The target is an archaeal CN hydrolase domain-containing protein.

Target sequence: MVRAVAVQTRPVGTSVKETIFRAVKQAKQAAEKDADIICLPEHWLPEKTIPSPMSPLPGLQSIAEEYGVVVVGGAFYEKVRGRLYLNSPVIGRDGEVVGRQPKIHLFHFEKKIAHPGNDYSVFQVNGFKVGVLVCYDVDFPEASRILTLKGADLLMCPSRIVRQGVEPWHQYVTIRSLENRIAVVAPNVYSPPLFTGYSLIVSLKEDPKMRISHPKMHVFKERREGIVIEDIDLALHARLRKERFADRRPETYLWN

Starting minibinder: MSEQKIKDMIEFLEMLLADVDGYFEYVNDPENVESEDDVEDATKSILHYIDDQLDFFHLIFFS

Modelled complex:
Amino acid sequence: MVRAVAVQTRPVGTSVKETIFRAVKQAKQAAEKDADIICLPEHWLPEKTIPSPMSPLPGLQSIAEEYGVVVVGGAFYEKVRGRLYLNSPVIGRDGEVVGRQPKIHLFHFEKKIAHPGNDYSVFQVNGFKVGVLVCYDVDFPEASRILTLKGADLLMCPSRIVRQGVEPWHQYVTIRSLENRIAVVAPNVYSPPLFTGYSLIVSLKEDPKMRISHPKMHVFKERREGIVIEDIDLALHARLRKERFADRRPETYLWN
Amino acid sequence: MSEQKIKDMIEFLEMLLADVDGYFEYVNDPENVESEDDVEDATKSILHYIDDQLDFFHLIFFS
């Protein structure tokens, strides 16, 4: 069992420093609920200065080390060797950054200022493997499939989704969980009127008599910042995934 | 300024206007608003969003 938390943040535009402080405080509150892994949303850090003049990493790393919790820092702009990426950092239980997943499918005007990622990475985080789908990446079934074929046990999907897009986003998150037999942790921001949250965690339940897997959605429906917590049976999901993937016929997936 | 750059600028501003237009729909729906505090919160948030998007617009088209 892995206790996963999706953190629904409310970005406050008073200052970058205050925004980071509030996000670190929310991560601490999630860690105090015995979380094993925490995920923050996409674009929770203000876009007024790109990249941010202050890194959120030291504060998030401190929470990870102090509480022995894995922290996926959402996604925000970082400059790496002169190139701007929309990166999701993965911080291990010891507070070290295990790696970063750059957003691969940049959305609309993100393409004008940032470089897309080129590889899907799976991060070993003390007993299990994590893959990251940065928001729009979830719309592409190849992304989640590649991560699961590379051995991900759990997927994080840091997102910023407008209220009108929540329903189709829930459908994408749910089907990526079902089709790959993997749980998905999908935090969103809450900043009405545009962003109304509805962060979710999707995991699978099996009907043992019918041998049918059903998605279980835990949606945060409160009109506020907050958290979604689920205890996820990774061994169950791994068994279901092994069974489903044994039936794949990759030799038939070729096309011109 | 190229024709394509002008078209991109127009598209950005049209998307921003659509986002802002959604503010009135939101605050006028009693399912979304229980008090004046809810309206004030939505107003602060949309103004913050507009400010961020205008900075992003400037970065894209004038840098």
């Amino acid at each position: 069992m892995v206790r996963a938390v999706a953190v629904q943040t409310r970005p406050v535009g008073t200052s970058v420093k205050e925004t980071i402080f509030r996000a670190v405080k929310q991560a601490k509150q999630a860690a105090e609920k015995d979380a094993d892994i925490i995920c923050l949303p996409e674009h929770w850090l203000p876009e007024k200065t790109i990249p941010s003049p202050m890194s959120p990493l030291p504060g998030l790393q401190s929470i990870a080390e102090e509480y022995g919790v894995v922290v996926v820092g959402g996604a925000f702009y970082e400059k790496v060797r002169g190139r701007l990426y929309l990166n999701s950092p993965v911080i291990g239980r010891d507070g070290e950054v295990v790696g970063r997943q750059p957003k691969i499918h940049l959305f609309h005007f993100e393409k004008k200022i940032a470089h897309p990622g080129n590889d899907y990475s799976v991060f070993q985080v003390n007993g299990f493997k994590v893959g990251v789908l940065v928001c729009y990446d979830v719309d592409f079934p190849e992304a989640s499939r590649i991560l699961t074929l590379k051995g991900a046990d759990l997927l994080m999907c840091p997102s910023r989704i407008v209220r009108q897009g929540v329903e189709p986003w829930h459908q994408y998150v749910t089907i990526r969980s079902l089709e790959n037999r993997i749980a998905v942790v999908a935090p969103n921001v809450y900043s009405p009127p545009l962003f109304t949250g509805y962060s979710l965690i999707v995991s699978l339940k099996e009907d043992p008599k019918m041998r049918i897997s059903h998605p279980k959605m835990h949606v945060f429906k409160e009109r506020r910042e907050g958290i979604v917590i689920e205890d996820i049976d990774l061994a169950l999901h791994a068994r279901l995934r092994k069974e489903r993937f044994a039936d794949r016929r990759p030799e038939t997936y070729l096309w011109n | 300024m190229s024709e394509q750059k002008i078209k991109d600028m127009i598209e950005f501003l049209e998307m921003l206007l659509a986002d802002v237009d959604g503010y009135f729909e939101y605050v006028n729906d009693p399912e979304n608003v229980e008090s004046e505090d809810d309206v004030e919160d939505a107003t602060k948030s949309i103004l913050h969003y507009i400010d961020d998007q205008l900075d992003f617009f400037h970065l894209i088209f004038f840098s």

All structures and binding effects described here are computed, not measured.

## Step 1: D8H and D19G

With D8H and D19G in the binder's first helix, the predicted interface is plausibly less stable. In the starting design, Asp8 forms a salt bridge with target Lys112, and Asp19 lies against target Leu194. The variant cannot be placed with confidence, so its contacts are unknown. Histidine gives up the negative charge and glycine tends to loosen a helix, so either could be responsible. The starting design remains the parent, the best design so far and the basis for the next step.

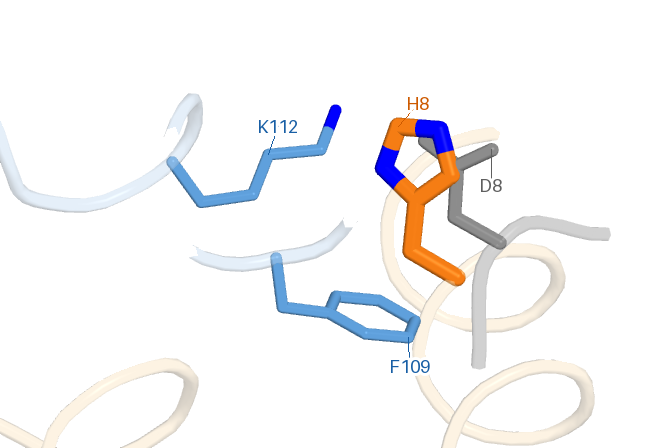
Binder substitution D8H near target Phe109 and Lys112, with the old side chain in gray, the new one in orange and target residues in blue. Throughout, dashed lines are the polar contacts of just the one model drawn; a bond that most other predictions lack is treated as absent in the text.

## Step 2: Y26E and S45I

For the variant with Y26E and S45I, the computed strength of binding shrinks sharply. The parent's Tyr26, in helix 1, rests on target Arg163, Pro192 and Pro193 and hydrogen-bonds to Arg223. Its Ser45, in helix 2, hydrogen-bonds to target Arg10 and the backbone of Pro192. No reliable pose emerges for the variant. Losing the aromatic ring and losing the serine hydroxyl may both matter, but this step cannot separate them. Neither substitution is kept.

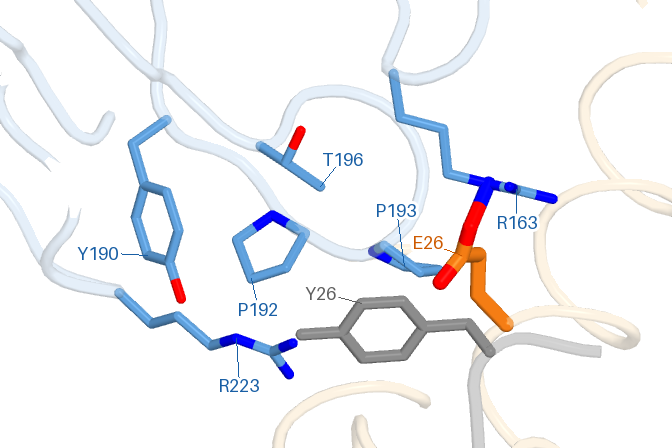
Binder substitution Y26E, with target residues including Arg163, Pro192, Pro193 and Arg223.

## Step 3: H48A

Binding after H48A is predicted to be stronger. His48, in the binder's second helix, sits against target Gly13, whereas alanine makes no consistent contact here. The contacts alone do not explain the gain, although alanine favors helices and may relieve crowding beside this target loop. The H48A variant becomes the parent.

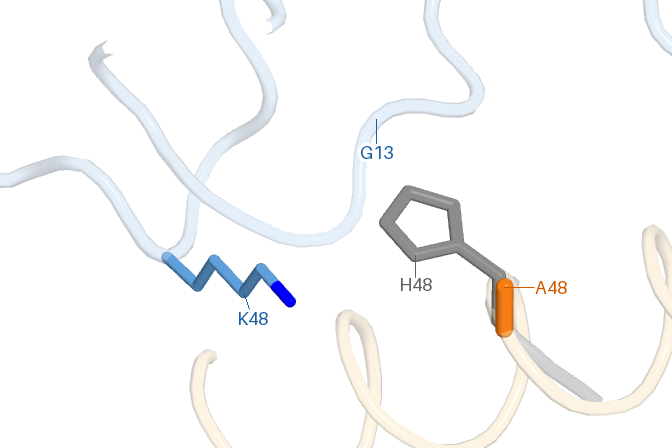
Binder substitution H48A near target Gly13 and Lys48.

## Step 4: G22S

For G22S, the computed verdict is a gain. Binder Gly22, in helix 1, hydrogen-bonds to target Arg163 through its backbone. Serine keeps that bond and adds hydrogen bonds to target Arg163 and Gln164, while binder Ala42 now settles against target Pro193. A small hydroxyl seems well suited to this polar patch, and replacing glycine may also steady the helix. G22S joins H48A in the parent.

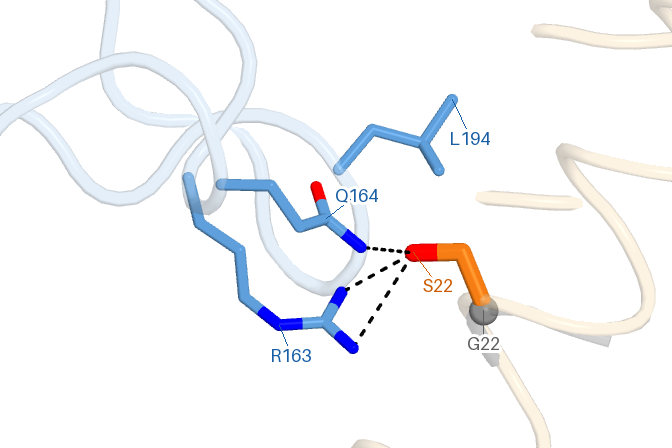
Binder substitution G22S with target Arg163, Gln164 and Leu194.

## Step 5: M15Y

In the M15Y variant, modelled recognition of the target is poorer than in the parent. At this helix 1 position, methionine and tyrosine both lie against target His108 and Phe109, so no lost partner accounts for the result. Perhaps flexible methionine adapts to the two rings better than a bulky, rigid tyrosine does. The binder keeps Met15.

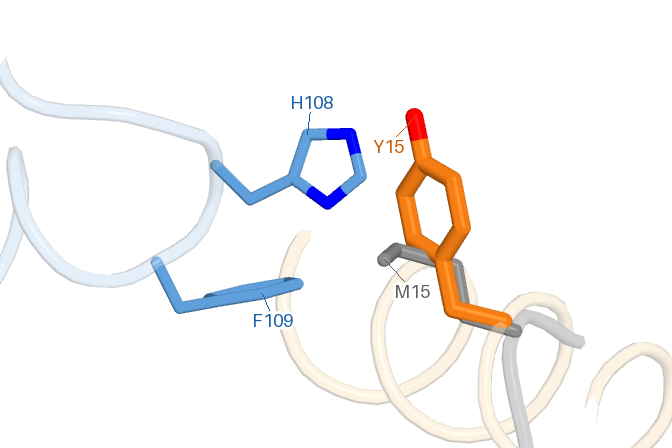
Binder substitution M15Y beside target His108 and Phe109.

## Step 6: Y26Q

Y26Q is predicted to destabilize the complex severely. In the parent, Tyr26 covers target Arg163, Pro192 and Pro193, and with glutamine the binding pose becomes uncertain. Aromatic faces stack well on proline rings and arginine side chains, and glutamine offers little comparable surface. Because this substitution stands alone, it suggests that removing the ring could have sufficed for the large loss in step 2. Tyr26 stays.

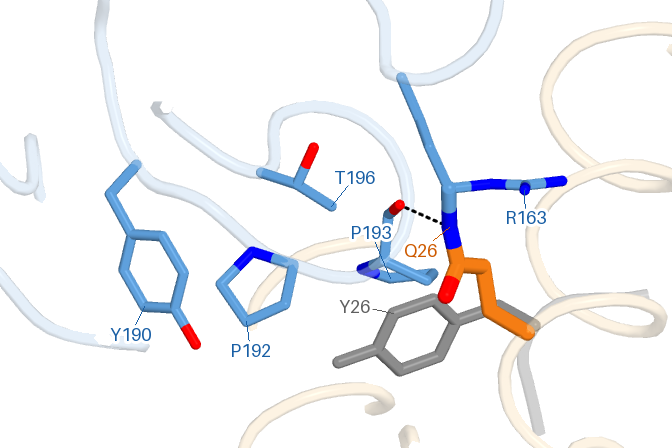
Binder substitution Y26Q, with target residues including Arg163, Pro192 and Pro193.

## Step 7: S45N and F56L

After S45N and F56L, both in helix 2, the modelled interface is plausibly more stable. In this parent, Ser45 hydrogen-bonds to target Arg10, whereas the new Asn45 bonds to the backbone of target Pro192. Binder Phe56 touches target Ile50, Phe109 and Ile113, and the smaller Leu56 retains only Ile113.

Between the two sites, binder Ala48 now meets target Gly13, and binder Asp52 leans on target Glu47 and hydrogen-bonds to its backbone. The helix may therefore sit better against the target's loops, though neither substitution can be credited alone. Both are carried forward.

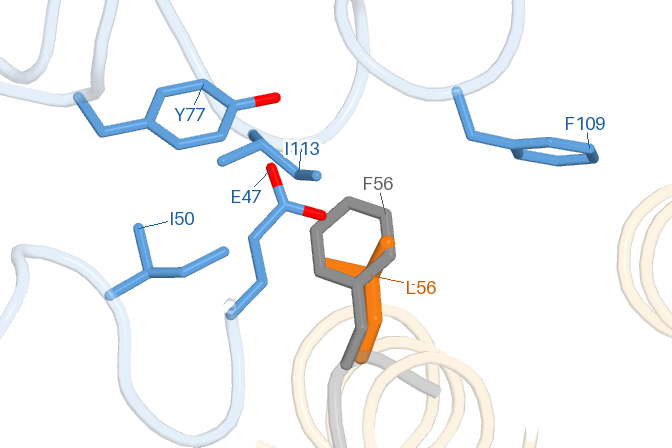
Binder substitution F56L, with target residues including Glu47, Ile50, Phe109 and Ile113.

## Step 8: Y23S and N32S

For the variant with Y23S and N32S, the expected strength of binding falls steeply. Binder position 23, in helix 1, still touches target Pro193, and position 32, in the connecting loop, keeps its backbone hydrogen bond to target Arg223. These unchanged partners leave the loss unexplained. Serine would cover much less of a proline than tyrosine does, but an effect on the binder's loop is also possible. The parent is retained.

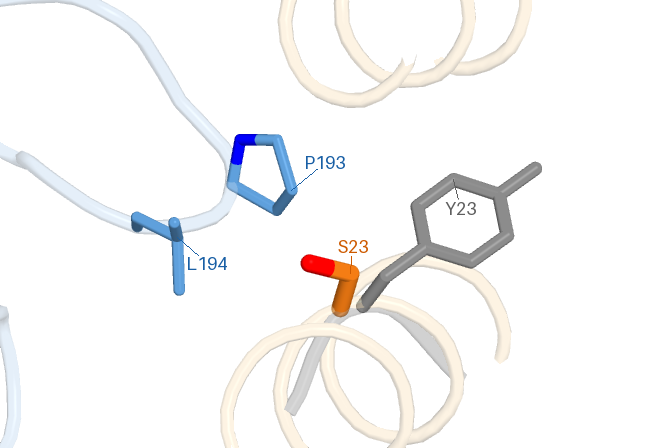
Binder substitution Y23S near target Pro193 and Leu194.

## Step 9: Y49F and S63R

Predicted binding after Y49F and S63R is about the same. In helix 2, Phe49 lies against target Leu194 and Phe195 just as Tyr49 does, suggesting that this nonpolar patch has little use for the hydroxyl. At the binder's C-terminus, neither Ser63 nor Arg63 holds a lasting contact with the target. Neither substitution is adopted.

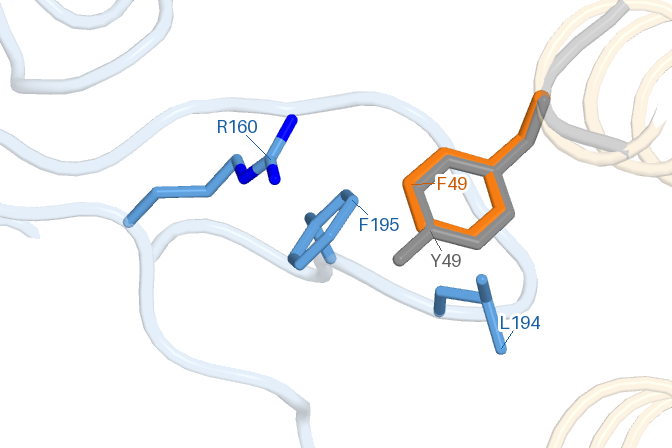
Binder substitution Y49F with target Arg160, Leu194 and Phe195.

## Step 10: N32Y

The computed verdict on N32Y is neutral. This binder loop residue keeps its hydrogen bond to target Arg223, as is reasonable for a bond made by the backbone. Tyrosine also reaches target Arg163, but an extra contact need not bring a net benefit. The parent keeps Asn32.

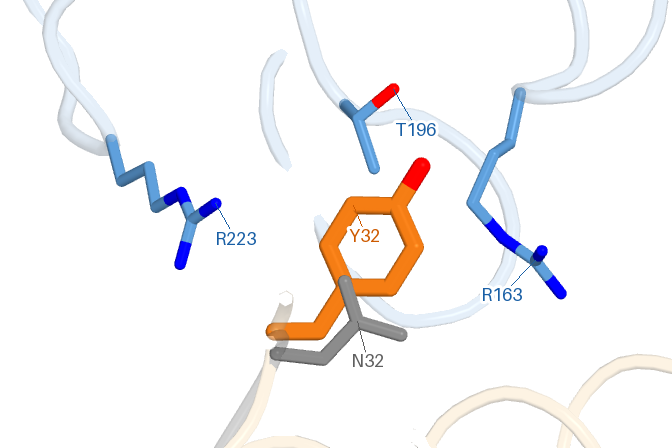
Binder substitution N32Y near target Arg163, Thr196 and Arg223.

## Step 11: D52N

In the D52N variant, predicted recognition of the target roughly equals the parent's. Asp52, in helix 2, rests on target Glu47 and hydrogen-bonds to the backbones of Glu47 and Lys48. Asparagine touches both but keeps only the bond to Lys48, and binder Leu56 shifts from target Ile113 to Ile50. The negative charge appears dispensable when a similarly shaped polar group replaces it. The parent is unchanged.

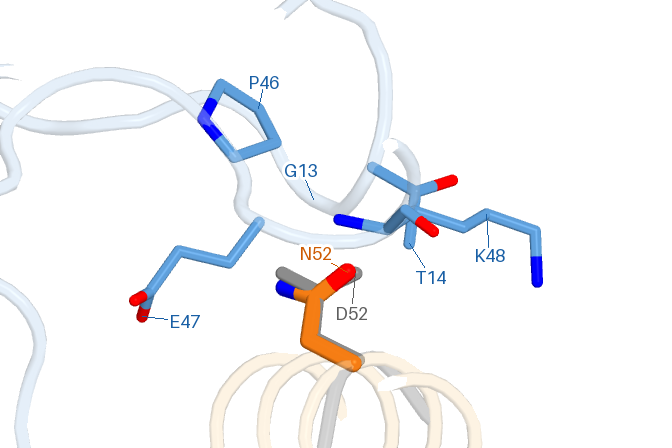
Binder substitution D52N, with target residues including Pro46, Glu47 and Lys48.

## Step 12: D8M

D8M leaves the computed stability of the complex essentially unchanged. Binder Asp8 loses its salt bridge with target Lys112, and methionine lies against that lysine instead. Packing on lysine's hydrocarbon stem may compensate for the lost ion pair. Loss of this charge alone is thus an unlikely explanation for step 1, though histidine at position 8 and glycine at 19 both remain suspects. Asp8 is retained.

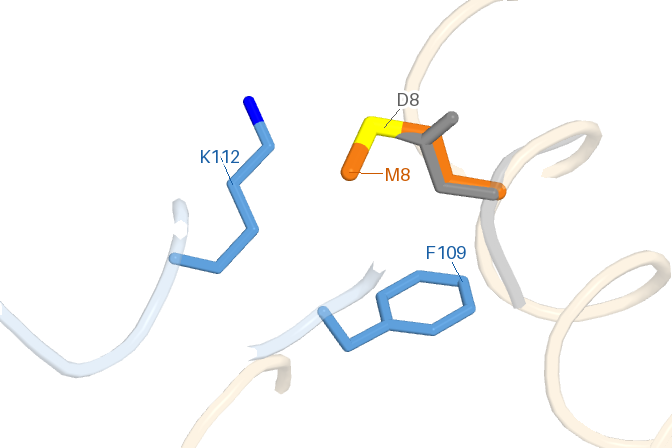
Binder substitution D8M beside target Phe109 and Lys112.

## Step 13: I46M

After I46M, the modelled interface is plausibly as stable as before. From helix 2, isoleucine and methionine each contact target Pro193 and Leu194. This nonpolar surface seems to accept either a branched or an unbranched side chain of about this size. Ile46 stays in the parent.

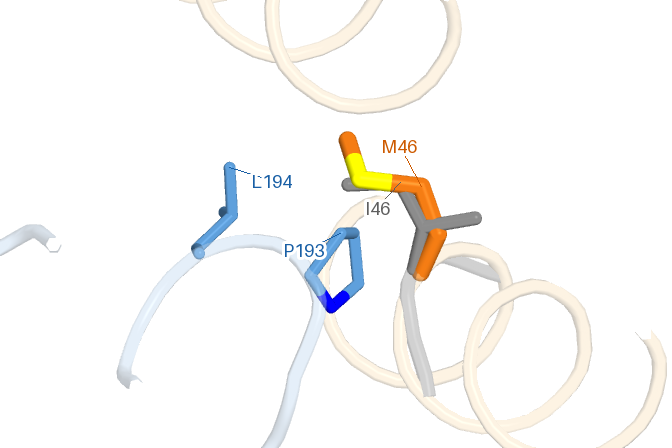
Binder substitution I46M with target Pro193 and Leu194.

## Step 14: I46P

For the I46P variant, the predicted strength of binding shrinks greatly. Proline still touches target Pro193 but no longer reaches Leu194, and binder Ala42 loses its own contact with target Pro193. Since methionine is tolerated here, the backbone is a likely cause: proline lacks the amide hydrogen that a helix needs and may distort the preceding turn, where Ala42 sits. The substitution is dropped.

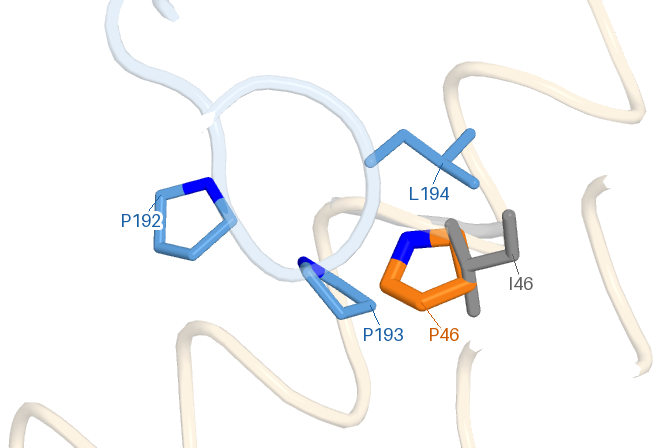
Binder substitution I46P near target Pro192, Pro193 and Leu194.

## Step 15: D55E

Binding after D55E is expected to be much the same. Asp55, in helix 2, lies along target Lys48 and forms a salt bridge with it. The longer glutamate keeps the packing without the bridge. The parent's Asp51 also pairs with that lysine, which may make the bridge from position 55 expendable. D55E is not carried forward.

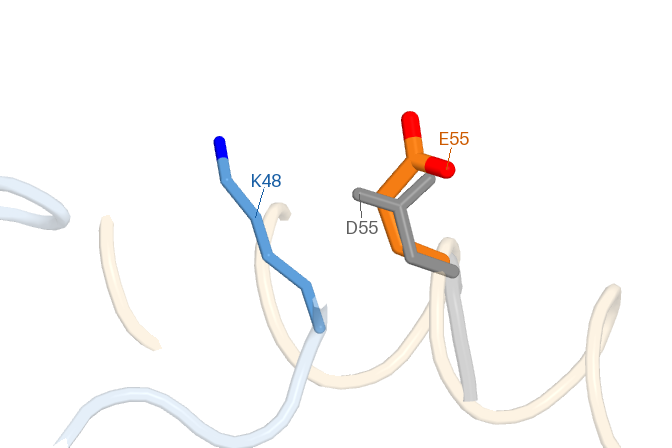
Binder substitution D55E beside target Lys48.

## Step 16: L59M

L59M is predicted to leave the complex about as stable as it was. Late in helix 2, Leu59 touches target Ile50, while methionine reaches both Ile50 and Ile113. Either side chain suits these hydrophobic partners, and the longer reach brings no clear advantage. The parent keeps Leu59.

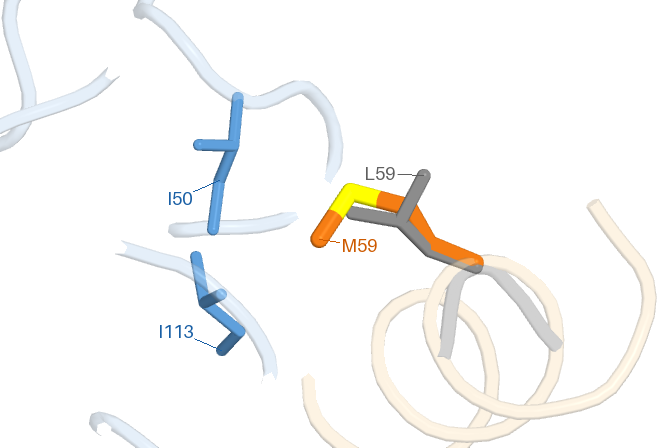
Binder substitution L59M with target Ile50 and Ile113.

## The best design and what the target favors

The best design of the series is the parent from step 7, carrying G22S, S45N, H48A and F56L. It is predicted to bind far better than the starting design, and its interface is modelled with confidence.

Final sequence: MSEQKIKDMIEFLEMLLADVDSYFEYVNDPENVESEDDVEDATKNILAYIDDQLDLFHLIFFS

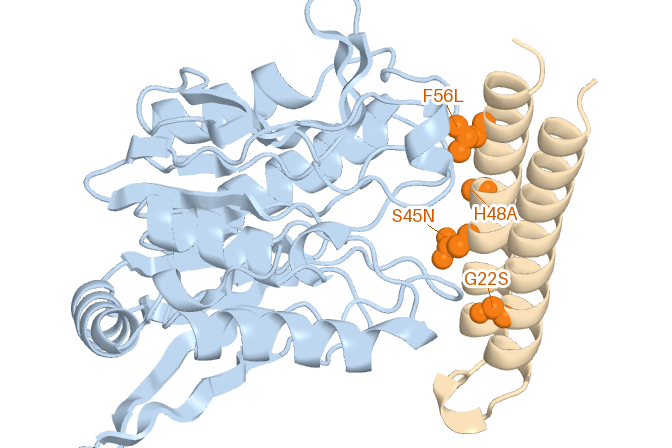
The whole final complex, with the target in pale blue, the binder in pale orange and the side chains that differ from the start as orange spheres.

The predictions favor a binder that covers the target loop from Pro192 to Phe195 with aromatic and nonpolar side chains. Binder Tyr26 has the clearest support, and Tyr23 may matter too, although it changes only as part of a pair. Position 46 accepts isoleucine or methionine, and position 49 appears to accept tyrosine or phenylalanine.

Around this core, the predictions favor serine at binder position 22 for hydrogen bonds to target Arg163 and Gln164, a small alanine at 48, and Asn45 together with Leu56. Methionine is preferred to tyrosine at binder position 15, facing target His108 and Phe109. Binder positions 8, 32, 52, 55 and 59 each tolerate at least one alternative, so a single salt bridge or added contact is a poor guide to predicted binding.

The changes to avoid, on these predictions, are a nonaromatic polar residue in place of binder Tyr26, proline at 46, and the Y23S and N32S pair, followed by the less costly M15Y and the D8H and D19G pair.